Substitutions in an antibody Fv against a Maribellus thioredoxin family protein

The target is a thioredoxin family protein from Maribellus, possibly a single domain of it: MIVAKNEIVSAKLENLQNKYLLEILDNSFQFNPEMRLSTVYEDTLSFIDILSKEPKLIFYFSGLTCESCVQSELLRLKGKSKDIDSDNIILLVAYENIRSLFLMCRSNEVNYPAYIILEDSFGLNADAQHLPYYFVADDYLWMKDFFAIDQNTPEITDKYLEIIFSKYFQ

The binder is an antibody Fv that starts as: VH: QVQLQQWGAGLLKPSETLSLTCAVYGVSSRRYISYWIRQPPGKGLEWIGEIWNRGYGFYNPSLKSRVTISVDTSKNQFSLKLSSVTAADTAVYYCARLLLESDTFPSGDTEIWGQGTMVTVSS VL: DIQMTQSPSSLSASVGDRVTITCRASQSIDITVNWYQQKPGKAPKLLIYANSFLDSGVPSRFSGSGSGTDFTLTISSLQPEDFATYYCQQENSDTGTFGQGTKLEIK

Predicted structure:
Amino acid sequence: MIVAKNEIVSAKLENLQNKYLLEILDNSFQFNPEMRLSTVYEDTLSFIDILSKEPKLIFYFSGLTCESCVQSELLRLKGKSKDIDSDNIILLVAYENIRSLFLMCRSNEVNYPAYIILEDSFGLNADAQHLPYYFVADDYLWMKDFFAIDQNTPEITDKYLEIIFSKYFQ
Amino acid sequence: QVQLQQWGAGLLKPSETLSLTCAVYGVSSRRYISYWIRQPPGKGLEWIGEIWNRGYGFYNPSLKSRVTISVDTSKNQFSLKLSSVTAADTAVYYCARLLLESDTFPSGDTEIWGQGTMVTVSS
Amino acid sequence: DIQMTQSPSSLSASVGDRVTITCRASQSIDITVNWYQQKPGKAPKLLIYANSFLDSGVPSRFSGSGSGTDFTLTISSLQPEDFATYYCQQENSDTGTFGQGTKLEIK
Repeated sequence: MIVAKNEIVSAKLENLQNKYLLEILDNSFQFNPEMRLSTVYEDTLSFIDILSKEPKLIFYFSGLTCESCVQSELLRLKGKSKDIDSDNIILLVAYENIRSLFLMCRSNEVNYPAYIILEDSFGLNADAQHLPYYFVADDYLWMKDFFAIDQNTPEITDKYLEIIFSKYFQ
Repeated sequence: QVQLQQWGAGLLKPSETLSLTCAVYGVSSRRYISYWIRQPPGKGLEWIGEIWNRGYGFYNPSLKSRVTISVDTSKNQFSLKLSSVTAADTAVYYCARLLLESDTFPSGDTEIWGQGTMVTVSS
Repeated sequence: DIQMTQSPSSLSASVGDRVTITCRASQSIDITVNWYQQKPGKAPKLLIYANSFLDSGVPSRFSGSGSGTDFTLTISSLQPEDFATYYCQQENSDTGTFGQGTKLEIK
């Protein structure tokens, strides 16, 4: 019991160390405004087209993110965003095709704007590890408040969302 | 009020190409997904494939090499072609359409089916 | 290829009975399941989409549940108009495979 508990704590510490490094490395990134996106309605647009002067909270995930992990995070996000205009929150999804995006949106009752990335990824260090993440962006195109999601420490994600909503959306 | 009407040849010889058309009435310009499904006599449903209104298609892997689904948005029609038919392709063929009413999921979506077309391939 | 196996293949039940029909997927990738009702000589009718959401106008006695590889359709109190064949359909990124069907006969 003590050995198994120490192994769990060590794994959490290692994950937090990796997350800390990613948040340093990926938080200095300028977006390509011409990154191609698609809606479930087959409309193609550019990343700049979904941004404005007002900040957007972006939740990014991919087909490598497990379904239950996506469902859990969407439930968290919905619970924390009750008083937030749903247009301020955007899903960017690195799925294989628009059918996958449609099915995810339908099964999770997604009411945020959602887009599939038509390119491979942003090219972040987190992308090389296939991790889901949050960030804030506006039409200035610089990464703000990058947050690598660690599903083993959900209480940290709760605090991140509380801080972000207070900082940008009140 | 929305109806699907389907038509096409109901009797084919082996090696011919099955060709069916489905027209949508009572709906003008809305976003949608169009499907073809078949049912051999006395058997279950088989998904053939679907096409999205700007042309993205998804097909049953066992039929993919022989199937073409097309959409004509100006006529509000979509079609199925199945090449090199055999007796195993004898079935009732249904068209169907999912009407996507809004940008939010899953509210307002309606799924409408055609009446079915019996296609017989002589043995 | 994802295969969907329904059970039972057929059943008889009385009005008022609770009926459960199951589908099992051959693999546990991210899929969702729709349920269809088909009466003799008619096109199928959607009942349940994305595992558990009732289609518009479907009576609340119908419910769907499940995840992973095991999915169920439940009719809480069977009515005379519910005799039909029921099909599950899985949907994933590439396919929309139907189960072989379950014939429900009213006793």

The site on the target combines a loop and strand at V40 to D43 with a largely helical stretch from N97 to N111, plus E67. Numbering is sequential along each chain, and residues with no heavy-chain or light-chain designation are the target's. All structures and binding outcomes here are computed predictions, not measurements.

1. Heavy-chain W52 lies against V40, E42, I98, R99 and F102. Light-chain D30 and I31 sit near E67, and light-chain T32 grazes L103 and S107. Would heavy-chain W52Y with light-chain D30G, I31L and T32S make a stronger or weaker candidate? Neither; predicted binding is equivalent, so the starting design remains the current lead. The tyrosine loses V40 and F102, perhaps offsetting the removal of an acid beside E67.

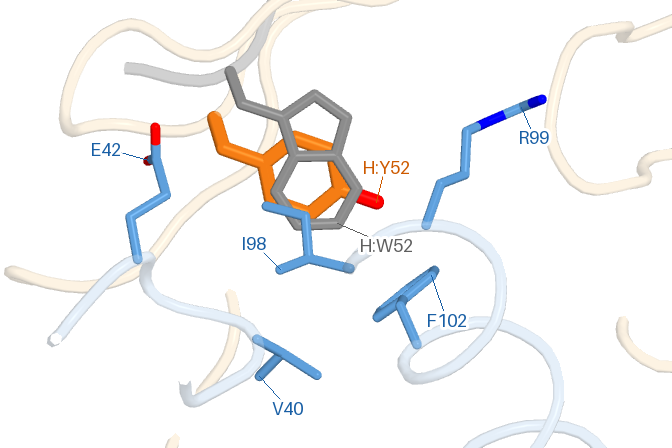
Heavy-chain W52Y beside V40, E42, I98, R99 and F102, with the old side chain gray, the new one orange and target residues blue. The close-ups each come from a single predicted structure, whose polar contacts are dashed; the description keeps to bonds found in a majority of the models.

2. Heavy-chain P106 rests on E109. If we make P106Q, do we lose affinity? No, predicted affinity is kept, and the current lead stays. Glutamine also reaches N111, apparently to little effect.

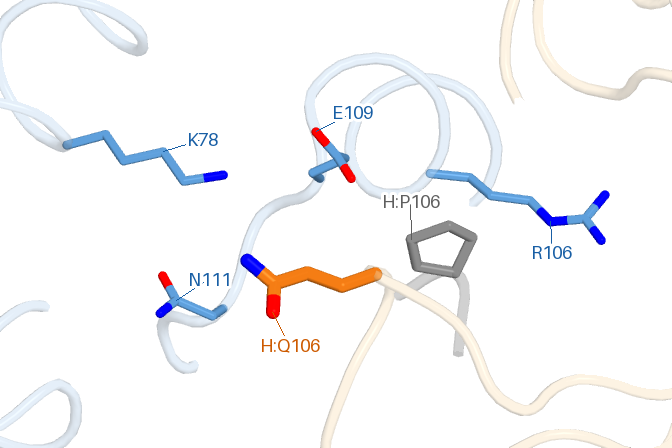
Heavy-chain P106Q with R106, E109 and N111.

3. Heavy-chain D103 leans on Y41. Does D103S hurt or help binding? Neither, in the prediction, so it is not adopted. Serine keeps that contact and adds a backbone hydrogen bond to Y41, suggesting that the charge is dispensable.

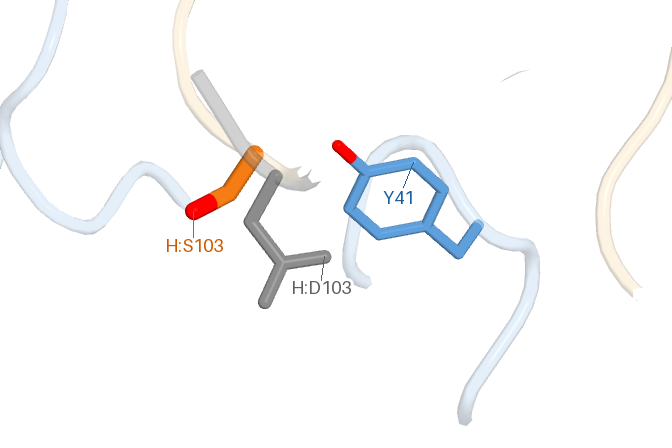
Heavy-chain D103S with Y41.

4. Heavy-chain R54 binds E42 and D43, while heavy-chain S102 and light-chain T95 make backbone hydrogen bonds to Y41 and R99, respectively. With heavy-chain R54K and S102I plus light-chain T95S, how would the binder fare? Likely on par with the current lead, which stays. The backbone bonds survive, and added packing on Y41 may balance the lost D43 salt bridge.

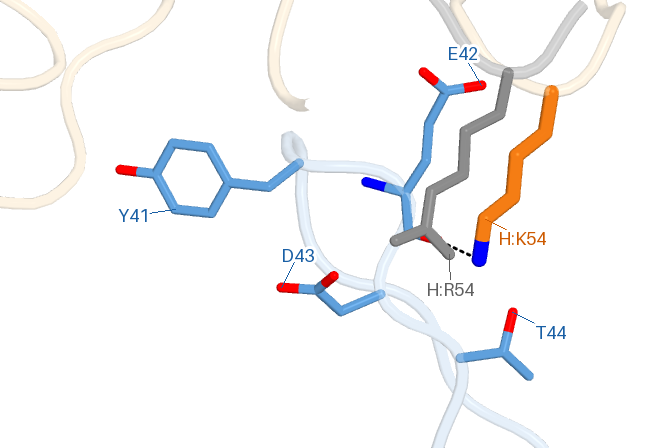
Heavy-chain R54K with Y41, E42 and D43.

5. Heavy-chain E50 forms a salt bridge with R99, heavy-chain F58 covers N97 and R99, and heavy-chain L98 meets F102. Would the E50R, F58Y and L98I mutant be stronger or weaker? Far weaker, by prediction, with no reliable binding position. Placing a positive charge opposite R99 is a plausible cause, though it is not tested alone.

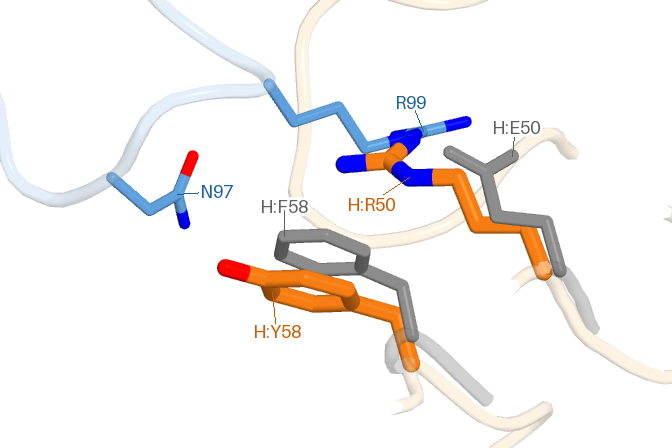
Heavy-chain F58Y and E50R, overlaid on the earlier complex, with N97 and R99.

6. Heavy-chain G55 grazes E42, light-chain T32 brushes L103 and S107, and light-chain G96 just reaches R99. Do we lose affinity with heavy-chain G55N plus light-chain T32L and G96Y? Yes, predicted affinity falls sharply, and no convincing complex forms. Each substitution adds bulk, possibly where there is no room.

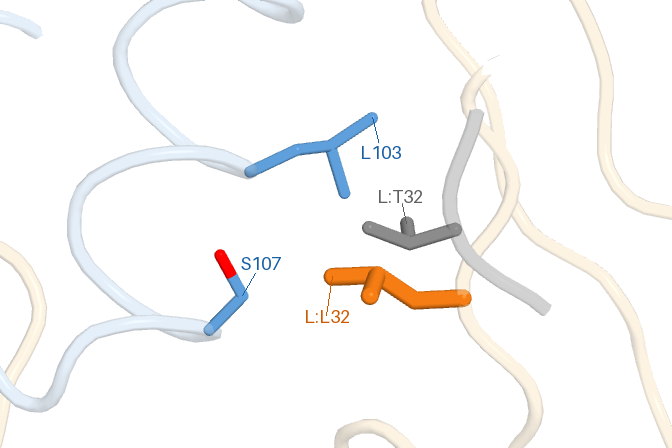
Light-chain T32L with L103 and S107.

7. Heavy-chain R31 and S102 contact Y41, heavy-chain W52 spans the patch around I98 and F102, and heavy-chain Y56 touches I98. Do R31F, W52L, Y56H and S102L together hurt or help? They hurt predicted binding badly, leaving the binder's placement uncertain. Shrinking the aromatic cover over I98 may contribute.

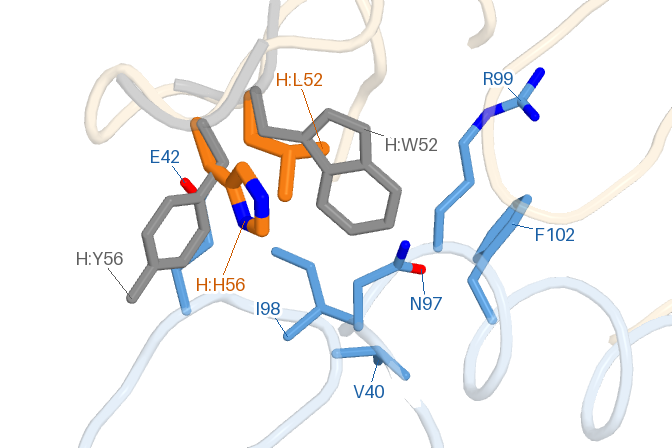
Heavy-chain W52L and Y56H, overlaid on the earlier complex, with E42, I98, R99 and F102.

8. Heavy-chain T104 skims V110. Were the binder to carry T104M, how would it fare? Likely level with the current lead, which is retained. The longer methionine reaches Y112 and P113, but this extra packing seems to add little.

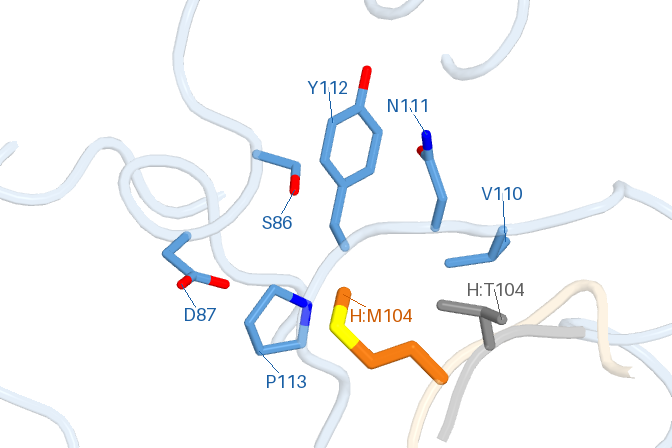
Heavy-chain T104M with V110, N111, Y112 and P113.

9. Heavy-chain Y56 and F58 together cover N97 to R99, heavy-chain D109 grazes R106, and light-chain S93 makes a backbone hydrogen bond to N97. Would heavy-chain Y56N, F58K and D109Q with light-chain S93L be stronger or weaker? Much weaker, as modelled, with no dependable docking. One possible reason is that lysine replaces an aromatic surface with a charge that repels R99.

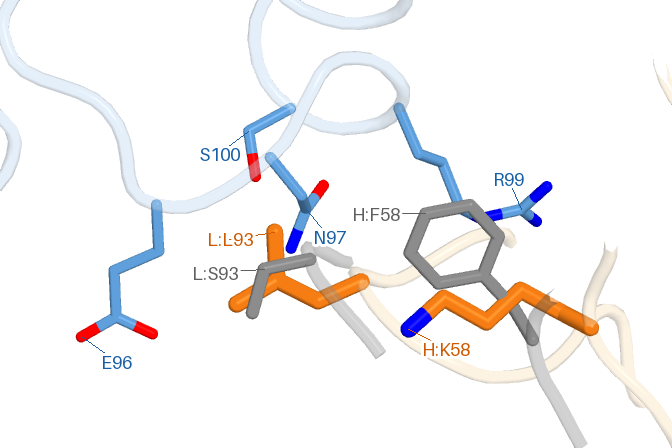
Light-chain S93L and heavy-chain F58K with E96, N97, R99 and S100.

10. Heavy-chain F105 nestles against F102, C105 and R106. Does F105Y cost affinity? No, computed affinity holds, and the current lead is unchanged. The tyrosine lies against V110 and N111 instead, apparently an even trade.

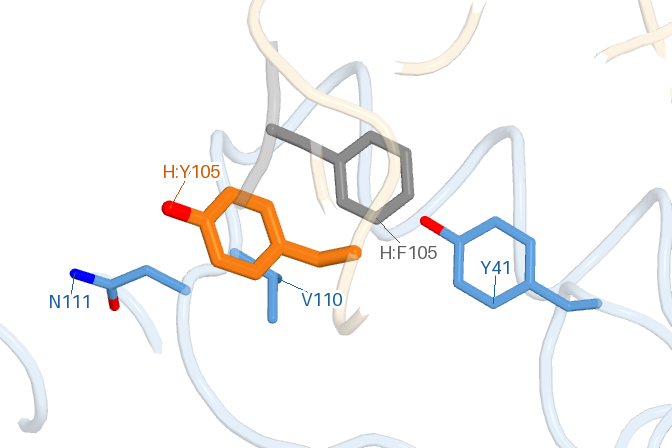
Heavy-chain F105Y with Y41, V110 and N111, the earlier binder overlaid on the new complex.

11. Heavy-chain R31, L100 and S102 contact Y41, the leucine also touching F102, and light-chain F53 rests on S107 and E109. Do heavy-chain R31Y, L100S and S102T with light-chain F53E hurt or help? They hurt predicted binding. The serine hydrogen-bonds to Y41 but loses F102, and the glutamate sits near the similarly charged E109. Either could explain the decline.

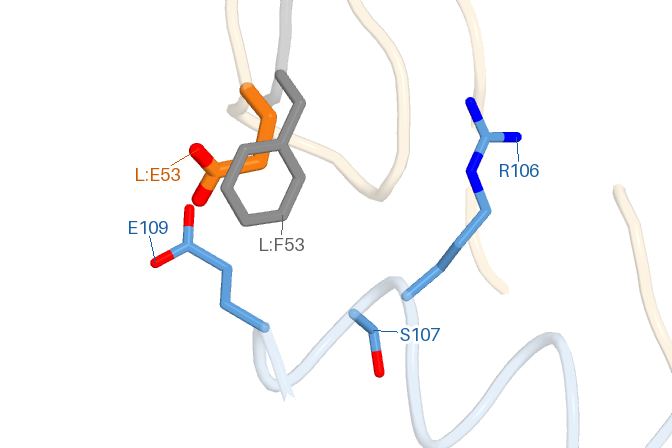
Light-chain F53E with R106, S107 and E109.

12. Heavy-chain Y56 lies against I98. How would the binder fare with Y56T? Likely better, and this mutant becomes the current lead. Threonine keeps the I98 contact and adds side-chain and backbone hydrogen bonds to E42. Its methyl and hydroxyl groups probably suit this boundary between a hydrophobic residue and an acid.

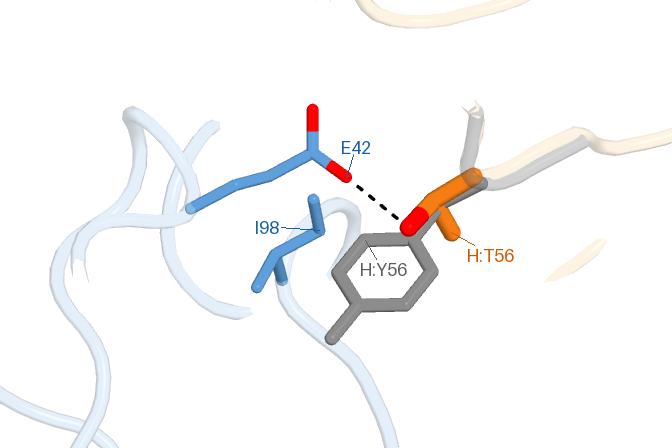
Heavy-chain Y56T with E42 and I98.

13. Heavy-chain R31 touches Y41, heavy-chain F58 covers N97 and R99, and light-chain N92 makes a backbone hydrogen bond to R99. Heavy-chain F105 now meets V40, F102, C105 and R106 and pairs backbones with V110. Would heavy-chain R31Y, F58W and F105W with light-chain N92Q be stronger or weaker? Weaker, the prediction suggests. Heavy-chain W105 reaches L101 and A114 but loses R106 and the V110 bond, and the glutamine loses its position's bond to R99. The new packing may not repay those losses.

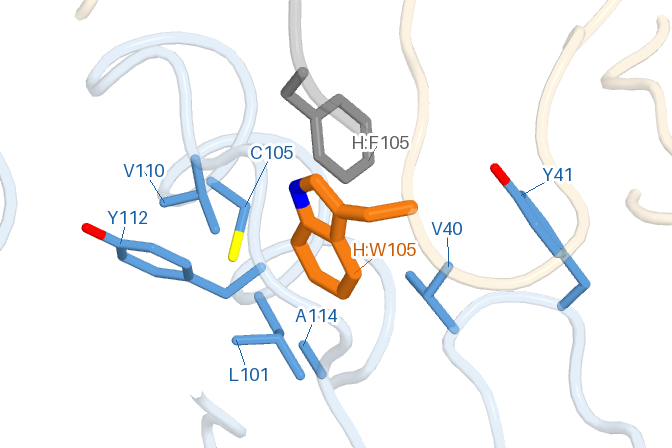
Heavy-chain F105W with V40, L101, C105, V110 and A114, the earlier binder overlaid on the new complex.

14. Heavy-chain W52 now touches I98, R99 and F102, heavy-chain N53 grazes E42, heavy-chain R54 binds E42 and D43, and heavy-chain P106 meets E109. If we make W52Y, N53P, R54K and P106Q, do we lose affinity? No, we gain predicted affinity, and all four join the current lead. Tyrosine trades F102 for V40 and E42, proline meets Y41, lysine keeps the D43 salt bridge, and heavy-chain G55 gains a backbone hydrogen bond to E42. The other substitutions appear in earlier neutral mutants, so proline may be shaping the loop favorably, but its effect is not isolated.

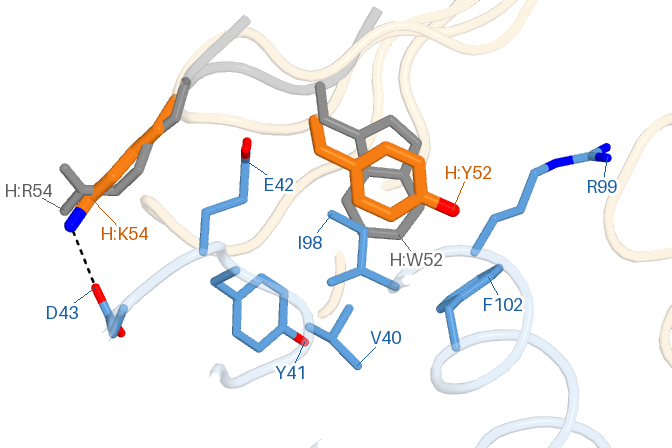
Heavy-chain W52Y and R54K with V40, E42, D43, I98 and R99.

15. Light-chain F53 rests on S107 and E109. Does F53N hurt or help? Neither, as computed, so the current lead stands. Asparagine only brushes E109, suggesting that the ring contributes little.

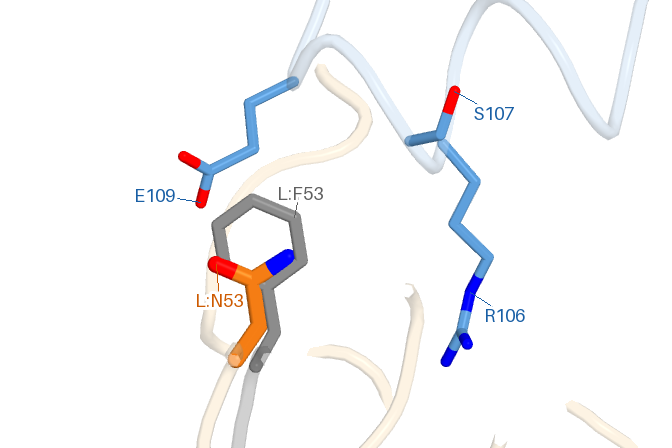
Light-chain F53N with R106, S107 and E109.

16. Heavy-chain D109 now forms a salt bridge with R106, light-chain F53 still covers S107 and E109, and light-chain D94 grazes R99. With heavy-chain D109S plus light-chain F53N and D94V, how would the binder fare? Likely better, and all three enter the current lead. Serine hydrogen-bonds to R106, asparagine and valine make only glancing contact, and heavy-chain Y52 gains F102. These contacts do not clearly explain the gain, though shedding negative charge may suit an acidic target.

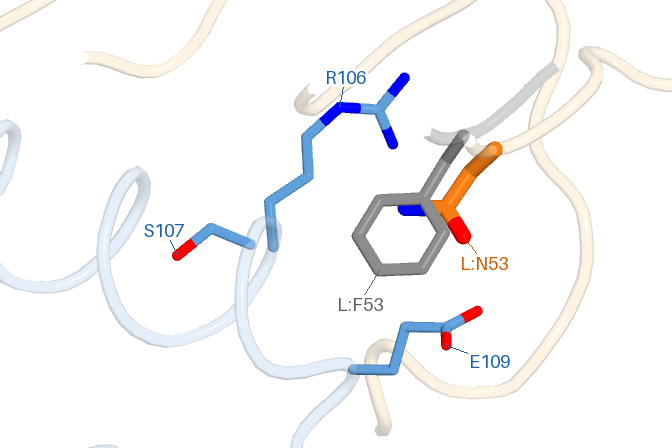
Light-chain F53N with R106, S107 and E109.

17. Heavy-chain G55 makes a backbone hydrogen bond to E42, heavy-chain F58 covers N97 to R99, and light-chain T32 skims S107. Would heavy-chain G55D and F58L with light-chain T32D be stronger or weaker? Far weaker, by prediction, with no trustworthy arrangement on the target. Repulsion from E42 and loss of the ring over R99 are both plausible causes.

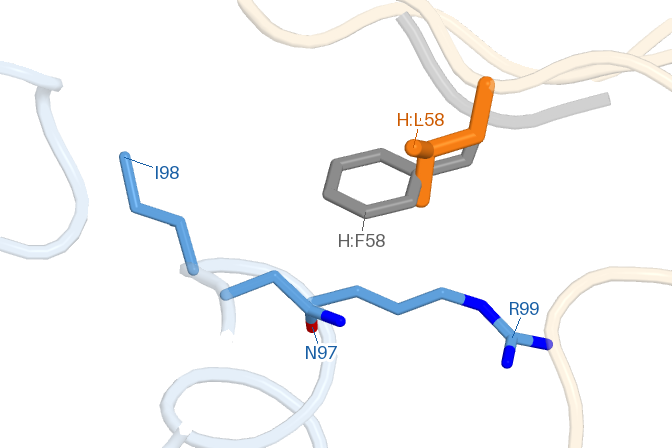
Heavy-chain F58L with N97, I98 and R99.

Mutant 16 is the best overall and is predicted to bind far better than the start. It carries heavy-chain W52Y, N53P, R54K, Y56T, P106Q and D109S with light-chain F53N and D94V: VH: QVQLQQWGAGLLKPSETLSLTCAVYGVSSRRYISYWIRQPPGKGLEWIGEIYPKGTGFYNPSLKSRVTISVDTSKNQFSLKLSSVTAADTAVYYCARLLLESDTFQSGSTEIWGQGTMVTVSS VL: DIQMTQSPSSLSASVGDRVTITCRASQSIDITVNWYQQKPGKAPKLLIYANSNLDSGVPSRFSGSGSGTDFTLTISSLQPEDFATYYCQQENSVTGTFGQGTKLEIK

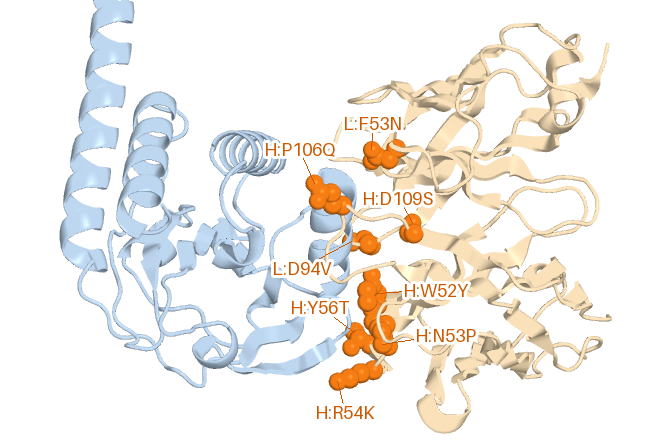
The final complex, with the target pale blue, the binder pale orange and side chains that differ from the start as orange spheres.

The predictions favor a binder that surrounds R99 with acids at heavy-chain 50 and light-chain 91 and with aromatic rings at heavy-chain 47, 52 and 58. They favor hydrophobic side chains at heavy-chain 33, 98 and 105 around F102. Along Y41 to D43, the preferred heavy-chain loop has proline at 53, a positive charge at 54, glycine at 55 and threonine at 56, the only substitution predicted to help on its own.

The predictions argue against placing like charges beside R99, E42 or E109, replacing heavy-chain F58, or enlarging heavy-chain G55 and light-chain T32 and G96. Each of these cautions is an inference from mutants carrying several substitutions.